The target is an RNA-binding S4 domain-containing protein from Rhabditomorpha, possibly just one domain of it.

Target sequence: MLLLLPRFALCTRRTLASTTSALLKEKKSTSSAKNVEIGDDGLPKDYKLKTLRAGSRRLDTFVNRATGQSSSEVIKLIMQGKVRVNDEVFTKKAYNICQDDVIEVWKSPFADNAALANVERTEIVSYEVTDQGYNFEVKSWKNFLSDNWRSSQ

Starting minibinder sequence: SLERVEQEILEFLRHYPKLQGLVRRIFKLLFELEKNRHNPKGAGKLAMVIIKIVKKLERMMKKNGFSKKEIKDVIDKIINEIYRILQ

Co-folded model of the target and the binder:
Amino acid sequence: MLLLLPRFALCTRRTLASTTSALLKEKKSTSSAKNVEIGDDGLPKDYKLKTLRAGSRRLDTFVNRATGQSSSEVIKLIMQGKVRVNDEVFTKKAYNICQDDVIEVWKSPFADNAALANVERTEIVSYEVTDQGYNFEVKSWKNFLSDNWRSSQ
Amino acid sequence: SLERVEQEILEFLRHYPKLQGLVRRIFKLLFELEKNRHNPKGAGKLAMVIIKIVKKLERMMKKNGFSKKEIKDVIDKIINEIYRILQ
């Protein structure tokens, strides 16, 4: 049984970590060339560690600082459903950012398959209160491949 | 079928809307993988994104206090569908 897997269901009585890791290794070994190392969390390691300074913890303020876009453009992005916070589309600009929040800003559909999208992903590691507001320590991916939550499908 | 497997997992997670959300995202991409399985470039990118979400589902199930057996049963159902599509 362990050596022969005529049905994958029988094979999966092994550890979950072993099965998941084998699938990830198989995927890597069949790829032509990889440009980015993948971490143990399954995410690319090509993020930048950054400090973002902001006067408040509001979502609109944070996205303005994270993307460099104007306040009016950021409000437009949020109202258009282009921002996800912790896997939920947010249309409220006044949400207060917390530690461990994940902010995704939709940029474009993936050219090869519109079921995927290019997003700017920001993971809040921590923040400090300062006399000028807040300093956020973040992991930032400028180009992150994600599911396309704006697909019409 | 993918639809039947998805509904089984969603019913199992009926009290966990955030986990159900991850499952729906995974299966949306599995339907797309099935449609594109003969395009190696597209299938590879889809599989990579699916695995990202599967690993997140596993971590969140652990945080919600699911047993190792419960987690294994859910993850195995998803992995079996990936293998079925790509064989």
């Amino acid at each position: 049984m362990l050596l022969l897997l005529p049905r994958f269901a029988l094979c999966t009585r092994r550890t979950l970590a072993s099965t998941t890791s084998a699938l990830l290794k198989e995927k890597k070994s069949t790829s032509s060339a990889k440009n980015v190392e993948i971490g143990d969390d399954g995410l690319p390691k090509d993020y930048k560690l950054k400090t973002l300074r902001a006067g408040s913890r509001r979502l609109d303020t944070f996205v303005n600082r994270a993307t460099g876009q104007s306040s009016s453009e950021v409000i437009k992005l949020i109202m258009q459903g282009k921002v996800r916070v912790n896997d939920e589309v947010f249309t409220k600009k006044a949400y207060n950012i917390c530690q461990d929040d994940v902010i995704e800003v939709w940029k474009s559909p993936f050219a090869d398959n519109a079921a995927l999208a290019n997003v700017e992903r920001t993971e809040i590691v921590s923040y400090e209160v300062t006399d000028q507001g807040y300093n956020f320590e973040v992991k930032s991916w400028k180009n992150f491949l994600s599911d396309n939550w704006r697909s019409s499908q | 079928s993918l639809e039947r497997v998805e509904q089984e997992i969603l019913e199992f997670l009926r009290h966990y809307p955030k986990l159900q959300g991850l499952v729906r995202r995974i299966f949306k991409l599995l339907f797309e993988l099935e449609k594109n399985r003969h395009n190696p470039k597209g299938a590879g990118k889809l599989a990579m994104v699916i695995i990202k979400i599967v690993k997140k589902l596993e971590r969140m199930m652990k945080k919600n206090g699911f047993s190792k057996k419960e987690i294994k049963d859910v993850i195995d159902k998803i992995i079996n569908e990936i293998y079925r599509i790509l064989q």

Nothing here was measured in a lab: the structures and the effects on binding are all computed predictions.

## Design 1: K72->R

In the starting binder, the first baseline, K72 on helix 4 rested against target L16. With K72->R, predicted binding was essentially unchanged. The binder shifted, and the arginine found no lasting partner, suggesting that the old contact mattered little. The mutation was not kept.

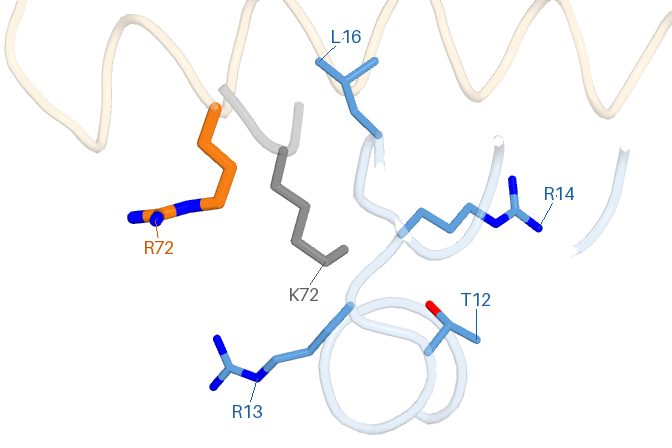
K72->R beside target T12, R13, R14 and L16, with the old side chain in gray, the new in orange and target residues in blue. In every panel, a dashed line is a polar contact in that particular model; the discussion ignores those that don't recur across predictions.

## Design 2: R25->I

R25, on binder helix 2, formed salt bridges with target D87 and D147 while lying near the target's positive R84. R25->I was predicted to diminish binding and was dropped. Isoleucine still touched D147, but binder L29 slipped off target L116. Losing the salt bridges probably outweighed any relief from repulsion by R84.

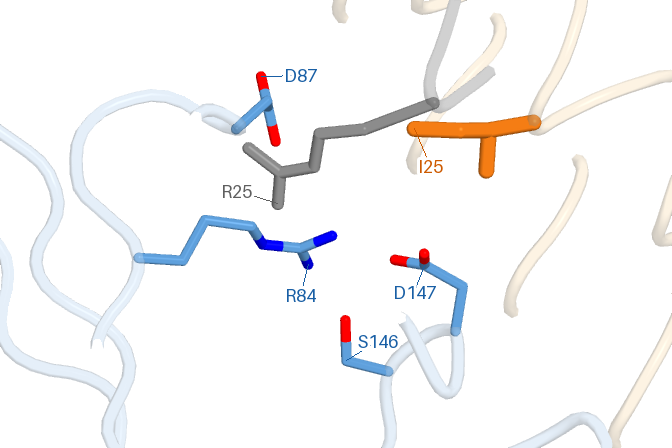
R25->I with target R84, D87, S146 and D147.

## Design 3: L29->Y and R59->L

L29->Y replaced a helix 2 leucine lying against target L116 and D147, while R59->L replaced a helix 3 arginine hydrogen-bonded to the backbone of target D41. Predicted binding was far weaker, and neither was kept. The binder could not be placed reliably. Crowding by tyrosine or loss of the hydrogen bond could be responsible, but the effects cannot be separated.

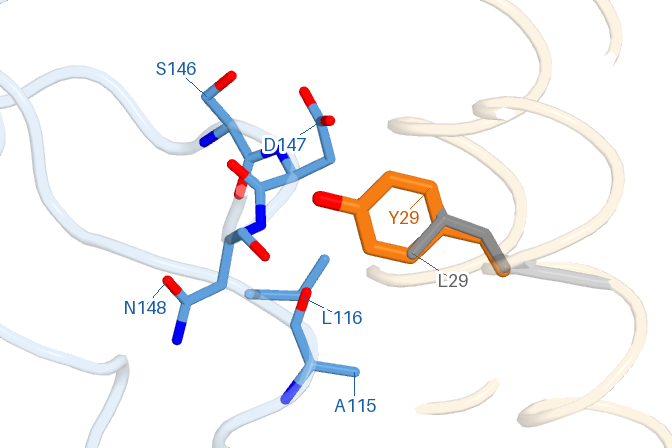
L29->Y laid onto the baseline pose, near target A115, L116 and D147.

## Design 4: G42->V

Binder G42, in helix 3, had no consistent contact with the target. G42->V was expected to help, and this design became the baseline. Valine reached the target loop at D112 and N113, and binder E32 gained a hydrogen bond to N113. The added side chain likely filled empty space, and replacing a flexible glycine may also have steadied the helix.

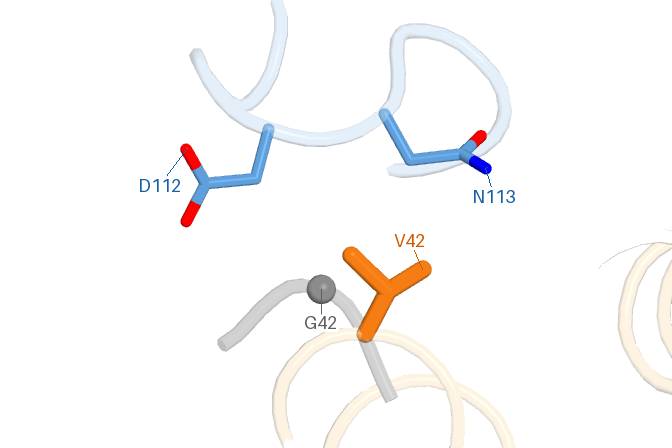
G42->V beside target D112 and N113.

## Design 5: V49->F

V49, on binder helix 3, nestled against target L116, L145 and S146. V49->F was predicted to diminish binding sharply, so valine stayed. No dependable arrangement of the complex emerged. A reasonable inference is that the aromatic ring was too large for the space valine occupied.

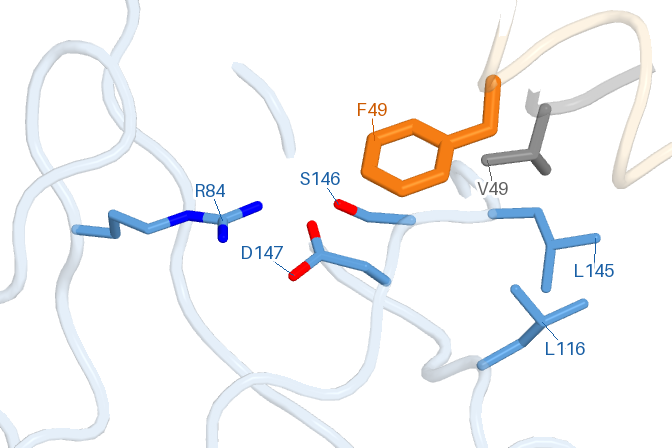
V49->F among target L116, L145, S146 and D147.

## Design 6: Y83->K

In the baseline, Y83 on binder helix 4 touched target L2. Y83->K made little difference to predicted binding and was set aside. Lysine held no stable contact. The tyrosine had touched target F8 in the starting design, and such a changeable partnership probably contributed little.

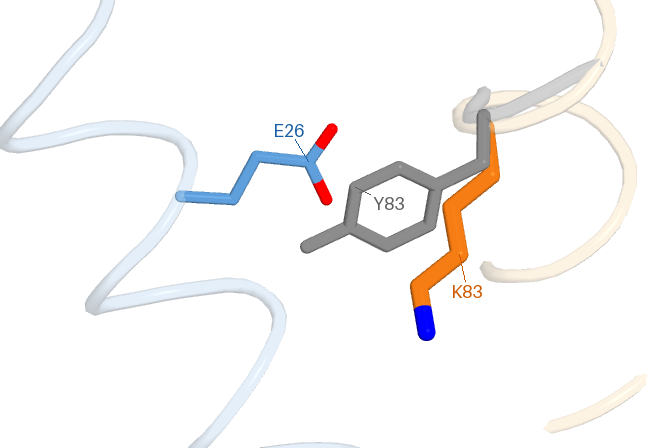
Y83->K near target E26, with the old binder laid onto the new pose.

## Design 7: R25->E

R25->E reversed the charge of the binder arginine that paired with target D87 and D147. The mutation was expected to hurt badly and was discarded. The binder's placement was uncertain, but glutamate would presumably repel both aspartates, which fits a larger penalty than neutral isoleucine incurred.

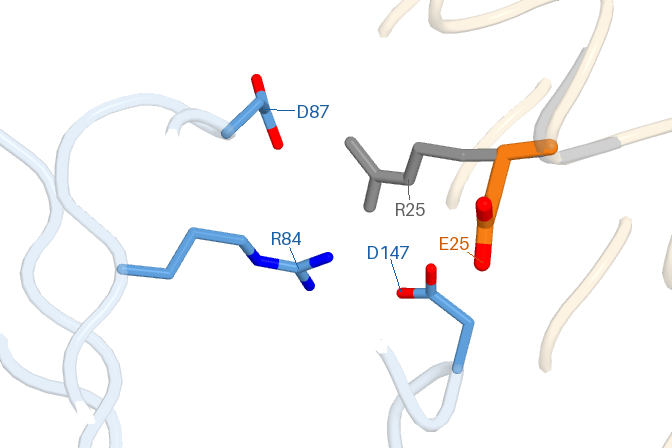
R25->E laid onto the baseline pose, with target R84, D87 and D147.

## Design 8: I53->Q

I53, on binder helix 3, leaned on target D147. After I53->Q, predicted binding was much weaker, and the baseline stood. Glutamine made a hydrogen bond to D147, but binder L29 lost contact with that residue. The new bond may not have repaid the loss of nonpolar packing and the cost of pulling an amide out of water.

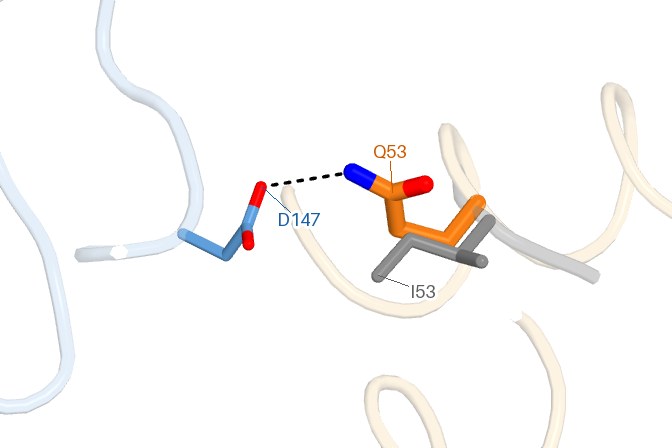
I53->Q next to target D147.

## Design 9: K45->A

K45->A trimmed a helix 3 lysine that lay across target F110 and L145. It was predicted to boost binding and joined G42->V in the baseline. Alanine kept the F110 contact, and a shift in pose brought binder K41 against target D112. This hydrophobic patch probably suited a small methyl group better than a long, charged side chain.

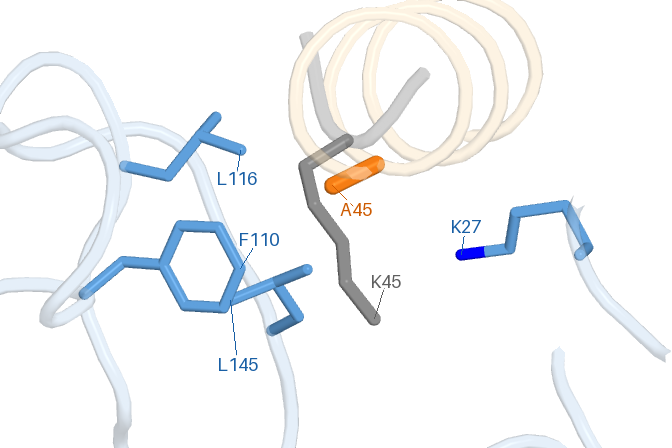
K45->A with target K27, F110, L116 and L145.

## Design 10: K52->F

K52, on binder helix 3, touched target L43 and F144 and hydrogen-bonded to the backbone of target L145. K52->F left predicted binding about level and was not adopted. The ring contacted target G42, L43 and F144, and neighbouring binder residues picked up target L16 and L23. The extra packing may simply have offset the lost hydrogen bond.

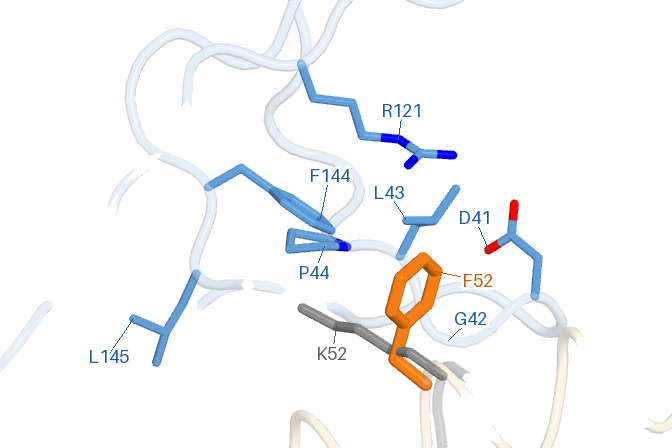
K52->F among target G42, L43, F144 and L145.

## Design 11: V49->L

V49->L added a single carbon to the binder side chain seated against target L116, L145 and S146. It was expected to hurt severely and was rejected. The binder took up a different pose, with leucine against target D147 instead. As with phenylalanine, the original site seemed unable to accept a larger residue.

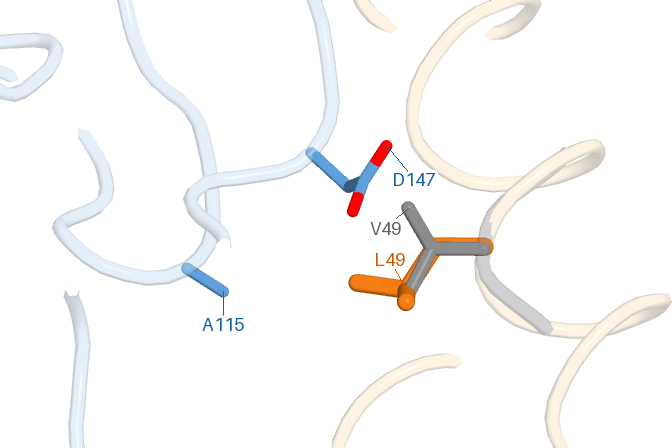
V49->L near target A115 and D147, with the old binder laid onto the new pose.

## Design 12: R25->E

R25->E came up again on the newer baseline, where binder R25 still bridged to target D87 and D147. Predicted binding was again far weaker, so arginine remained. The binder docked differently, and the glutamate had no persistent partner, consistent with repulsion from the acidic patch.

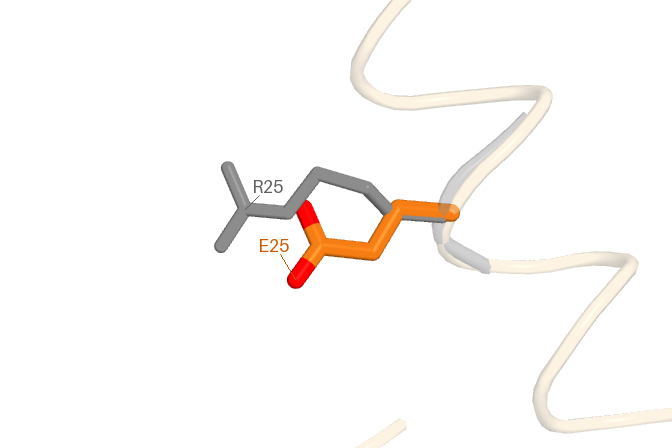
R25->E with the old binder laid onto the new pose and no target residue near enough to draw.

## Design 13: V49->A

V49->A shortened the binder valine that met target L116, L145 and S146. A large drop in predicted binding ruled it out. Alanine only grazed L116, binder L29 lost hold of that residue, and binder K52 traded its hydrogen bond to the L145 backbone for one to target S146. With both smaller and larger replacements faring poorly, the site appeared to need a close fit.

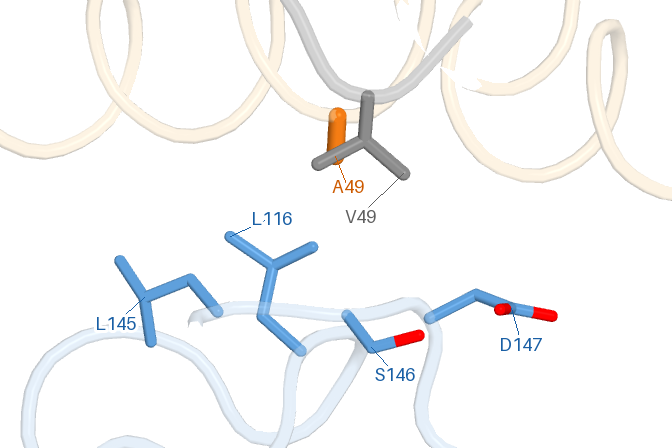
V49->A with target L116, L145, S146 and D147.

## Design 14: D76->F

D76, on binder helix 4, had no regular partner on the target. D76->F was expected to be roughly neutral and was left out. Phenylalanine settled against target L16, but the new hydrophobic contact apparently added little.

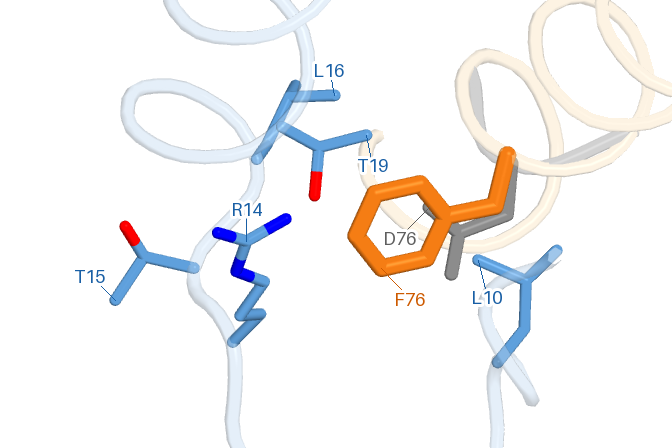
D76->F near target R14, T15, L16 and T19, with the old binder laid onto the new pose.

## Design 15: Q87->E

Q87->E put an acidic side chain on the binder's C-terminal residue, which made no sustained contact with the target. Predicted binding hardly moved, and glutamine was retained. Glutamate did not engage the target either, which likely explains why its charge mattered so little.

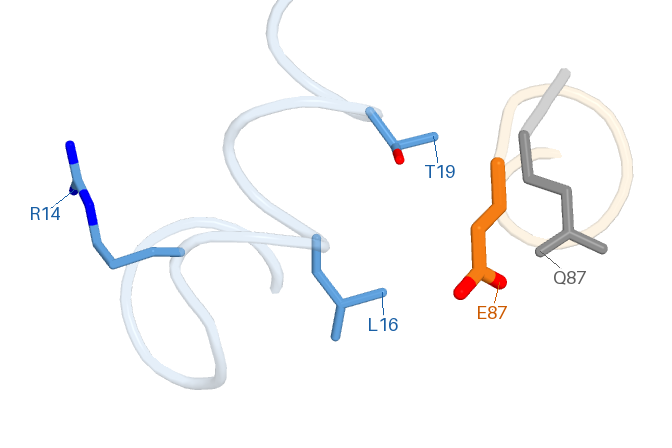
Q87->E with target R14, L16 and T19.

## Design 16: I79->W

I79, on binder helix 4, had touched target T19 at the start but had no firm contact in the baseline. I79->W was predicted neither to boost nor to diminish binding appreciably, and was not carried forward. Tryptophan reached target F8, yet this helix once more seemed to have little influence.

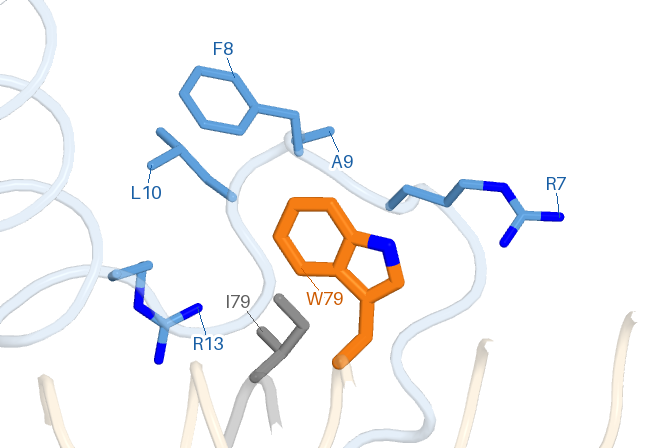
I79->W beside target R7, F8, A9, L10 and R13.

## Design 17: I51->N and K52->Q

I51->N and K52->Q changed neighbours on binder helix 3. In the baseline, I51 had no settled contact, while K52 met target L43 and F144 and hydrogen-bonded to the target's L145 backbone. Predicted binding was stronger, and both mutations were kept.

Asparagine just brushed target S21 and G42. Glutamine stayed against L43 and F144 without the hydrogen bond, and binder E32 lost its packing against target N113. These contacts do not explain the gain, and neither mutation can be credited alone.

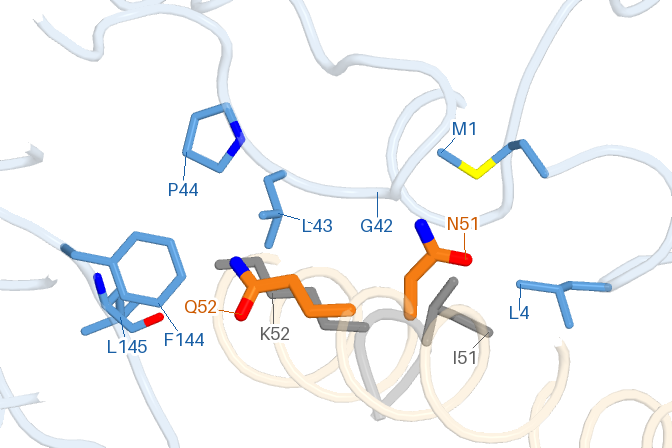
I51->N and K52->Q with target G42, L43, P44, F144 and L145.

## What the target wants

Design 17 was the best overall, combining G42->V, K45->A, I51->N and K52->Q. Its predicted binding was far stronger than that of the start, and its interface was modelled with confidence.

Final sequence: SLERVEQEILEFLRHYPKLQGLVRRIFKLLFELEKNRHNPKVAGALAMVINQIVKKLERMMKKNGFSKKEIKDVIDKIINEIYRILQ

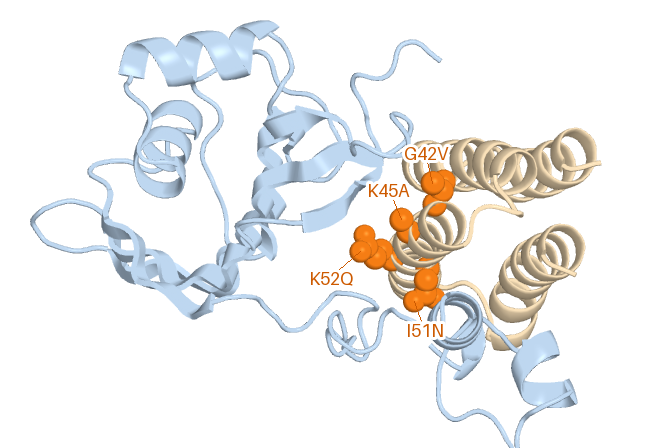
The final complex, with the target in pale blue, the binder in pale orange and side chains that differ from the start as orange spheres.

The predictions favor an interface carried by binder helices 2 and 3. At its centre, they prefer valine at binder position 49, fitted against target L116 and the L145 to D147 strand, and nonpolar isoleucine at 53. They also favor a positive residue at 25, where arginine pairs with target D87 and D147. Binder L29, K56 and R59 keep their contacts with target L116, D87 and D41 respectively, though none was changed alone.

Facing the target loop from F110 to N113, the predictions favor compact, nonpolar binder residues: valine at 42 and alanine at 45. Asparagine at 51 and glutamine at 52 are favored as a pair.

The changes to avoid are removing or reversing the charge at binder position 25, resizing the valine at 49, putting a polar glutamine at 53, and combining L29->Y with R59->L. Mutations on helix 4 and at the C-terminus offered no clear predicted gain, even when they added hydrophobic contacts.